# Shaping a minibinder for Bacteroidales ferritin

The target is ferritin from Bacteroidales.

Target sequence: MLSKRVKEVLNAQINAEIWSAHFYLSMSLYFGGEGYRGFSRWMKKQYREDMTHAMQMMDYMIEQGDRVILQDITGIPTVFEDIVTTFEQALVHLVRITDAIDTLADVVEGENDKATRIFLDKYILGQVLAEARMNQILTQLKRMNQEIGVYMLDKELYEVCEIKR

Starting binder: GKLDEILDELKQAVKDKDIEAFRAAAARLLKLNREAESPEELGAPSDSPEAADLYPKAKNPELEELREAMDPIIDAEYRKRQ

Every structure and every shift in binding described here is a computed prediction, unchecked by experiment.

## 1. What does N60L/P61D/L63F do to the starting binder?

Predicted affinity rises sharply. In binder helix 3, position 60 trades hydrogen bonds with target Q140 and E156 for packing against target A132 and R133. D61 forms a salt bridge with that arginine, and F63 covers target V128 and L129 as the pose shifts. Nonpolar packing and charge pairing may both contribute. This design becomes the template, the running best on which new swaps are made.

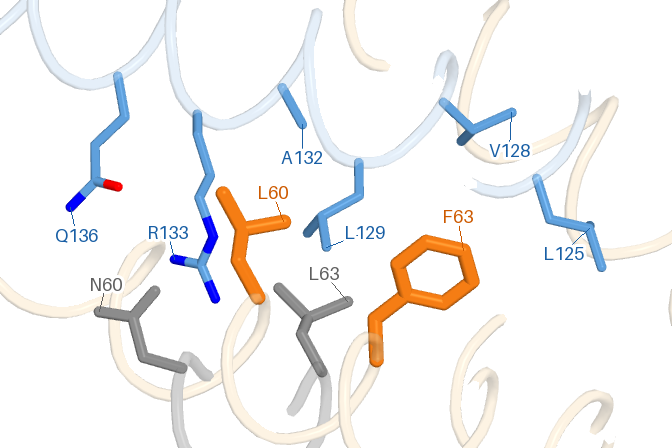
N60L and L63F near target V128, L129, A132 and R133, with the old binder overlaid on the new pose, old side chains gray, new ones orange and target residues blue. In every panel, a dashed line is a polar contact in that particular model; a bond that most other predictions lack is treated as absent in the text.

## 2. How does P39Q/I74V/R81V fare?

It is a poorer predicted binder than the template. Loop position 39 loses its contact with target R143, and the shorter V74 only grazes target I118 and D121. V81 still lies against target K114 and I118 and adds A115. Thinner packing at 39 or 74 may be the cost.

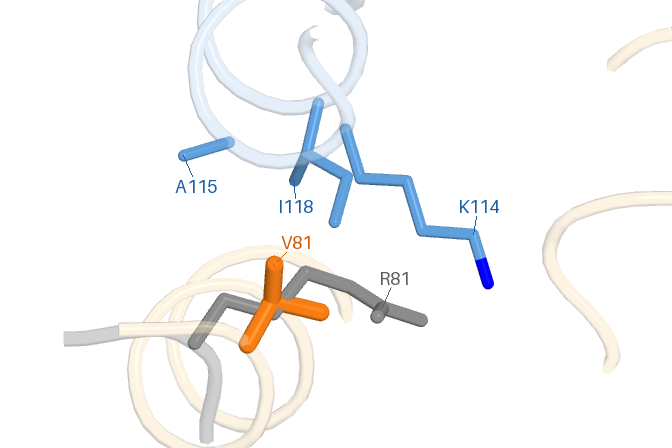
R81V beside target K114, A115 and I118.

## 3. What follows from R23V/F63W/E77Q?

Predicted affinity falls. In helix 2, V23 replaces a salt bridge to target D121 with packing on D121 and L125. The bulkier W63 reaches target A132 while binder L60 loses it, which hints at crowding. Q77 keeps the contact with target I118.

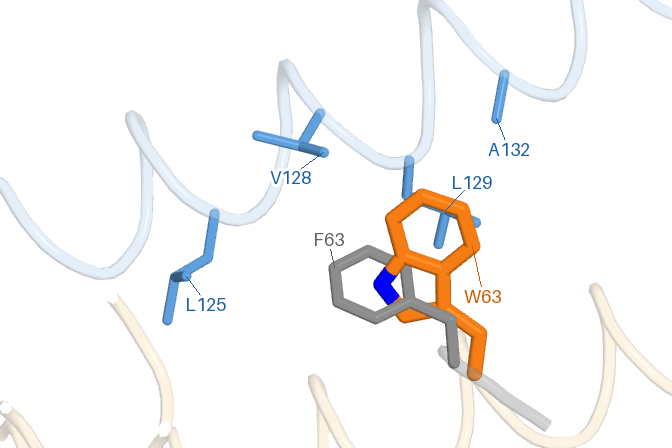
F63W among target L125, V128, L129 and A132.

## 4. Does R81E alone make a difference?

The prediction is about level, so the template stays. At the end of helix 3, E81 rests on target K114 and I118 as arginine did, and adds A115. Both side chains can pack through their carbon stems, which may explain why reversing the charge matters so little.

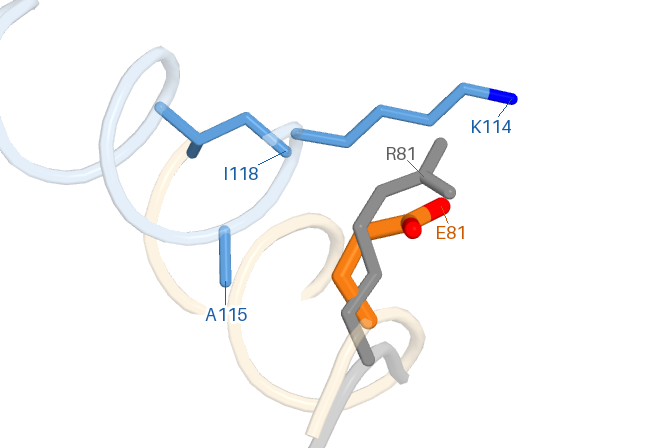
R81E next to target K114, A115 and I118.

## 5. Where does R23D/I74R/Y78V land?

It comes out far behind in the prediction. No reliable pose emerges, so only the old contacts offer clues. D23 would put a negative charge by target D121, arginine's former partner. R74 replaces a nonpolar contact with that same aspartate, and V78 lacks the ring that met target Y60 and A115.

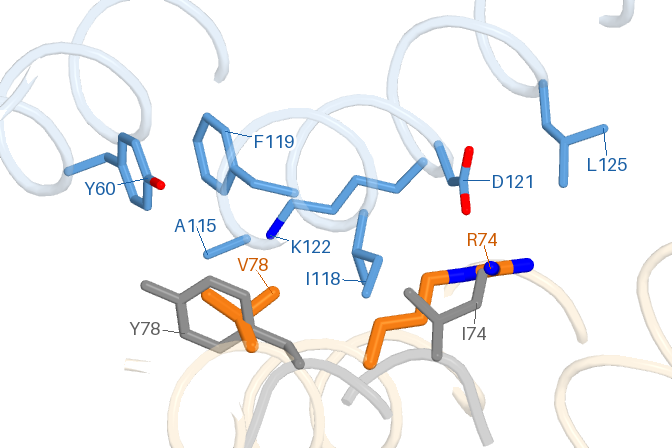
Y78V and I74R with target Y60, A115, I118 and D121.

## 6. What happens with L30R/A52Q/I74W?

By the model, it is much less likely to bind. In helix 2, R30 keeps target V128, leaves E131 and pairs with D102. Q52 only skims the target, while W74 spreads over target I118, D121 and K122. Binder E64 loses its salt bridge to target R133, but the contacts do not clearly explain so large a drop.

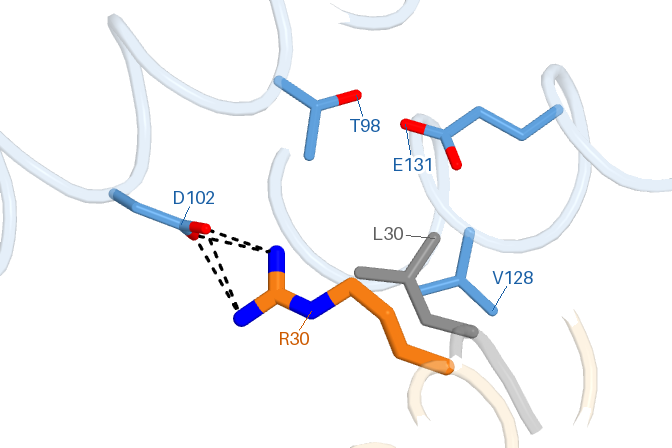
L30R among target T98, D102, V128 and E131.

## 7. How does K57V/E64D/R67Y compare with the template?

It comes out behind in the prediction, with a shifted pose. V57 meets target E156 and V160. D64 pairs with target K45 and R133 but leaves L129 and sits near the like-charged E49. Y67 leaves target L125 and hydrogen-bonds to H53. Lost packing on the two target leucines may outweigh these additions.

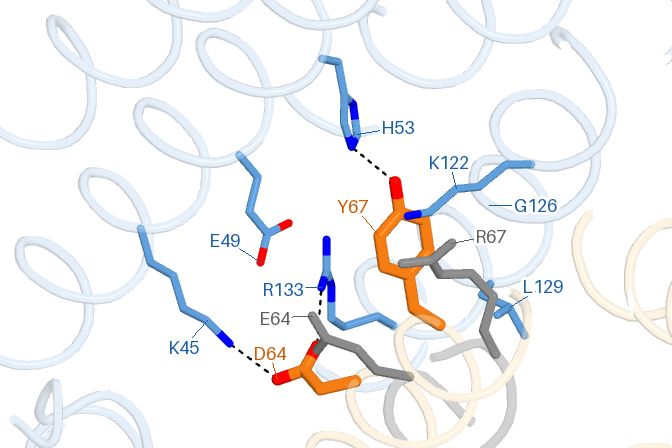
R67Y and E64D near target K45, E49, H53 and R133, with the old binder overlaid on the new pose.

## 8. What does I74A do by itself?

Predicted affinity falls steeply. Isoleucine packed against target D121, whereas alanine merely brushes target I118. This lone swap ties the loss to position 74, which probably needs a larger side chain to reach from helix 3 to the target.

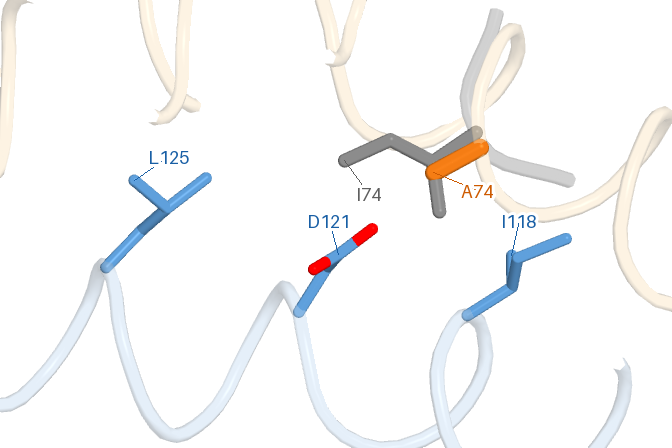
I74A facing target I118, D121 and L125.

## 9. What comes of A26I/E77Q/Y78V?

The variant is a poorer predicted binder. In helix 2, I26 packs against target I124 and L125, where alanine made little contact, and Q77 stays on target I118. V78 exchanges target Y60 and A115 for I118 and F119. The missing ring may matter, as may binder F63 and E64 losing target V128 and L129, respectively.

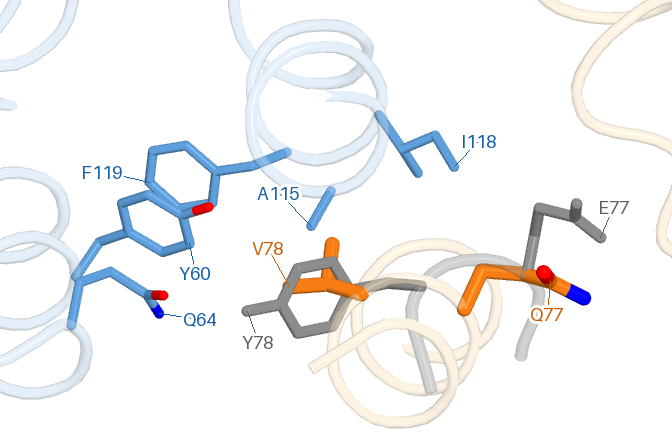
Y78V and E77Q beside target Y60, A115, I118 and F119.

## 10. How does the template respond to F22K/N33D/E77L?

Binding becomes far less likely in the model, which finds no dependable pose. In the template, F22 covers target L125, N33 hydrogen-bonds to target N135 and E77 leans on target I118. New charges facing a leucine at 22, or near acidic target E131 at 33, are plausible liabilities.

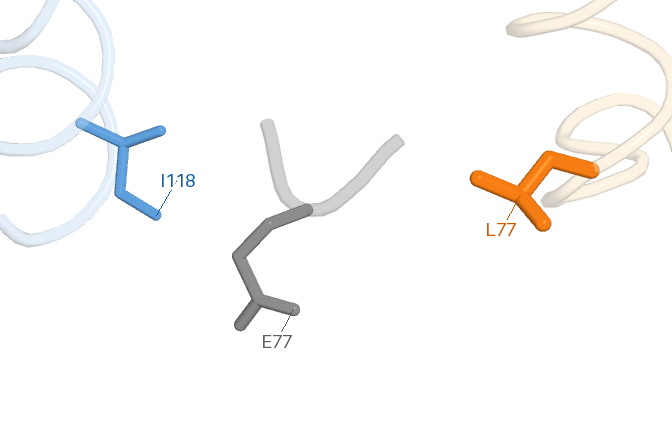
E77L by target I118, with the variant placed in the template's pose.

## 11. What is the effect of R23L/E50S/R81E?

Predicted affinity rises, and this becomes the template. L23 gives up the salt bridge to target D121, packs on D121 and L125, and removes a positive charge from beside target R117. Position 50 has no lasting contact either way, and R81E alone was neutral in round 4. That points toward L23 without isolating it; V23 made similar contacts in the combination that lost round 3.

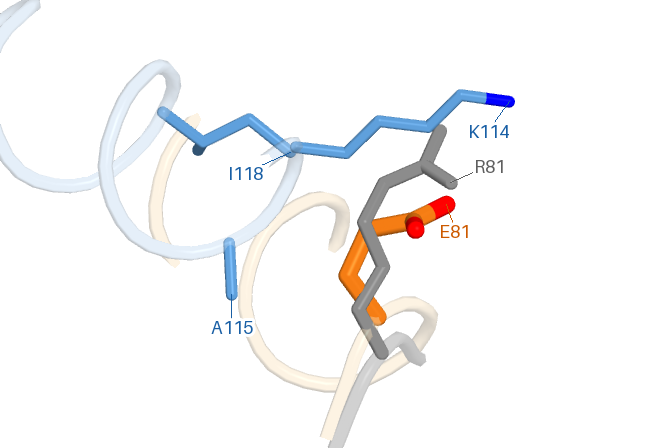
R81E against target K114, A115 and I118.

## 12. How does F22L/L30F/L60R turn out?

It is a much poorer predicted binder, and its pose is uncertain. All three swaps alter packing residues: F22 lay on target L125, L30 on target T98, V128 and E131, and L60 on target A132, R133 and Q136. The new shapes may fit badly, and R60 could repel target R133.

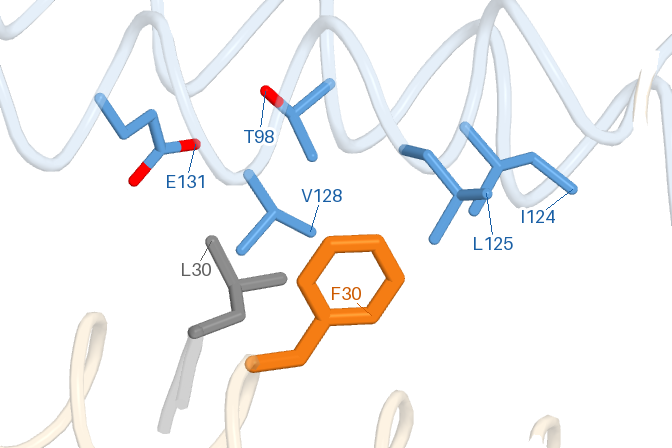
L30F near target T98, V128 and E131, with the variant placed in the template's pose.

## 13. What does K31A/A52T/I74V change?

By the model, the design is less likely to bind. Position 31 makes no stable contact before or after, and T52 gains target T139. V74 keeps target D121 and K122 and adds I118, so the contacts leave the decline unexplained. A cost from shortening I74 would, however, agree with round 8.

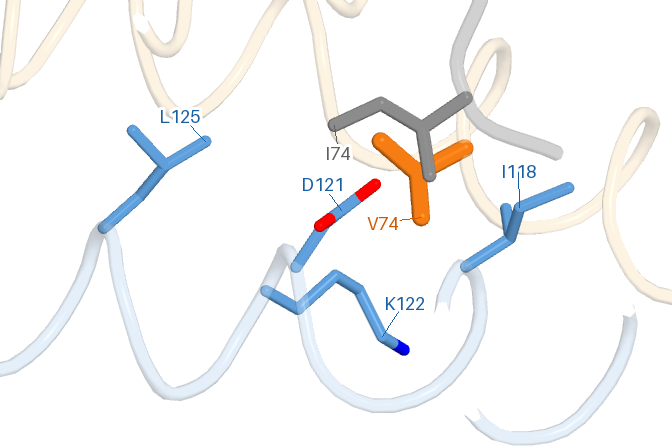
I74V beside target I118, D121, K122 and L125.

## 14. Where does L23H/F63L/D71W stand?

The prediction puts it far behind. H23 hydrogen-bonds to target R117 and D121 but leaves L125, and L63 keeps target L129 but loses V128. W71 extends from target K122 to Q56 and Y123. The added contacts apparently fail to make up for reduced cover of the nonpolar patch.

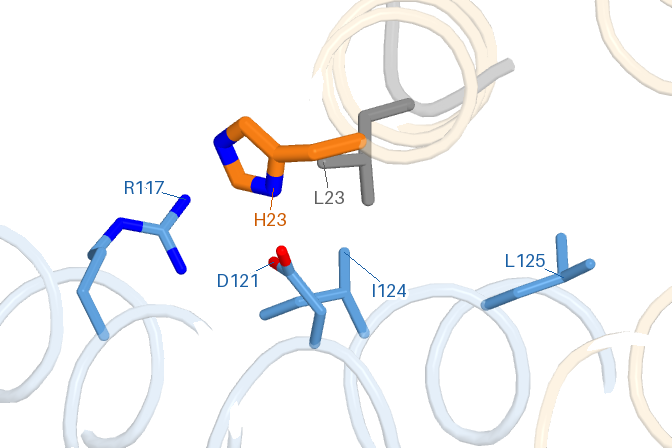
L23H among target R117, D121, I124 and L125.

## 15. What results from F63L/Y78L/E81Y?

Predicted affinity falls a long way. L63 again loses target V128, L78 gains target F119 but no longer reaches target Y60, and Y81 keeps glutamate's partners. Binder N33 and E64 also lose polar links to target N135 and R133. The rings at 63 and 78 may supply reach that leucine lacks.

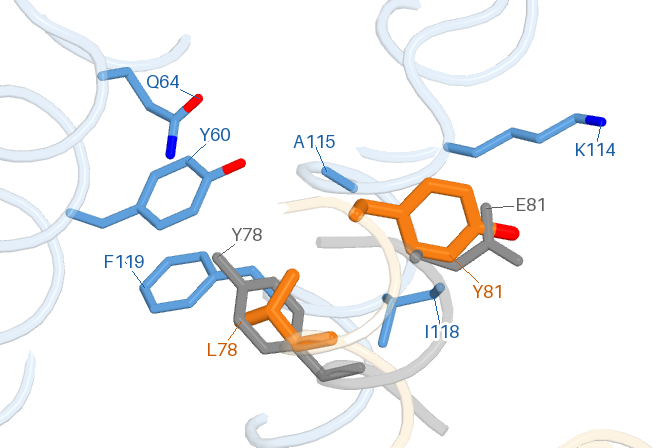
Y78L and E81Y near target Y60, K114, I118 and F119.

## 16. How does P56L fare on its own?

It comes out ahead in the prediction and becomes the template. Proline hardly reached target Q136, while leucine packs against it. Nearby, binder P49 gains target R143, and binder D53 forms hydrogen bonds to target Q136 and Q140. Proline lacks the backbone NH that helices use for hydrogen bonding, so replacing it may also settle this part of helix 3.

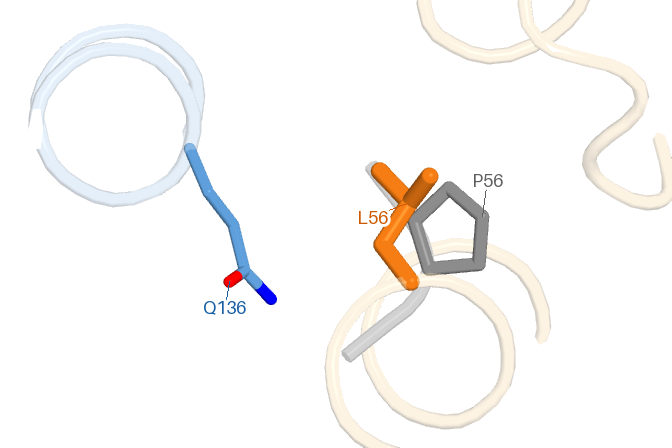
P56L next to target Q136.

## 17. What happens with N33L/I74V/Y78A?

The result is a far poorer predicted binder. L33 keeps target A132, but its side chain cannot hydrogen-bond to N135. V74 loses target I118, and A78 gives up target Y60, A115 and F119, retaining only a faint touch on I118. Each loss could contribute.

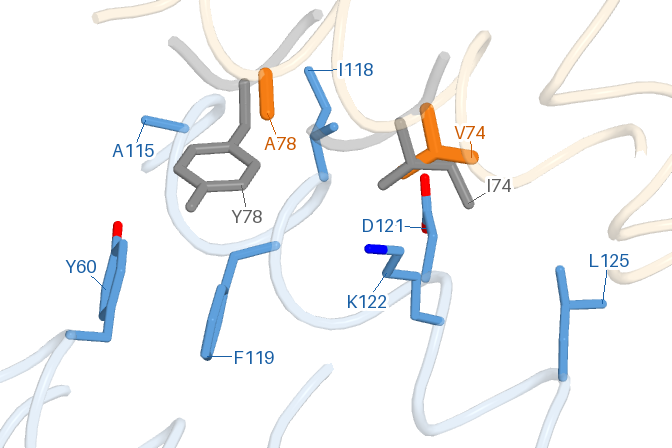
I74V and Y78A with target Y60, A115, I118, F119 and D121.

## 18. What does the single swap A26P do?

The model finds binding much less likely and gives no trustworthy pose. Alanine only lightly touched target L125 and V128, so lost contact seems an unlikely cause. More probably, proline distorts helix 2 and displaces neighbouring interface residues.

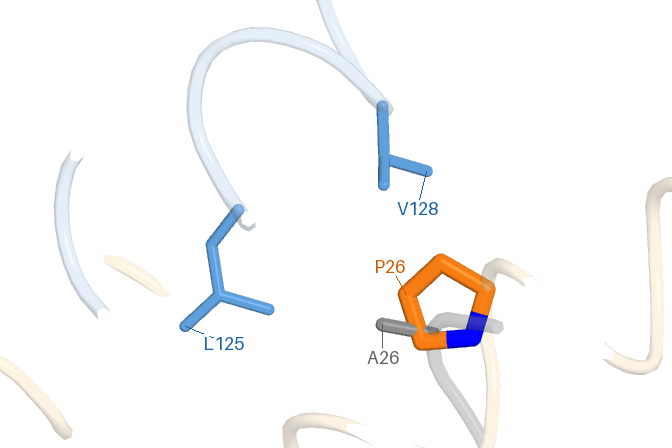
A26P near target L125 and V128, with the variant placed in the template's pose.

## The best design and what the target wants

The round 16 template is the best overall and a far better predicted binder than the start. It carries R23L/E50S/P56L/N60L/P61D/L63F/R81E.

Final binder: GKLDEILDELKQAVKDKDIEAFLAAAARLLKLNREAESPEELGAPSDSPSAADLYLKAKLDEFEELREAMDPIIDAEYRKEQ

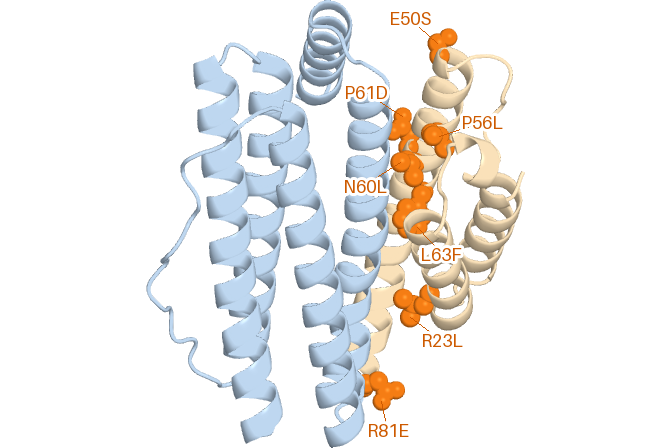
The final complex, with the target pale blue, the binder pale orange and side chains that differ from the start as orange spheres.

The predictions favor nonpolar cover for target L125, V128, L129 and A132, supplied by binder F22, L23, L29, L30, L60 and F63. Further along, they favor isoleucine at binder 74, against target I118, D121 and K122, and tyrosine at binder 78, reaching target Y60, A115 and F119. Leucine at binder 56 suits target Q136. Single swaps support the choices at 56 and 74; the others rest on combined swaps or modelled contacts.

Around this packing, the favored design pairs binder D61 and E64 with target R133, binder D53 with target R143, binder D75 with target K122, and binder R34 with target D99 and E131. Binder N33 offers an amide to target N135, while position 81 accepts either arginine or glutamate.

The predictions argue against proline at helical positions 26 and 56 and against shrinking I74. Less directly, they disfavor enlarging I74, replacing F63 or Y78, and placing charges at binder 22, 30, 33 or 60.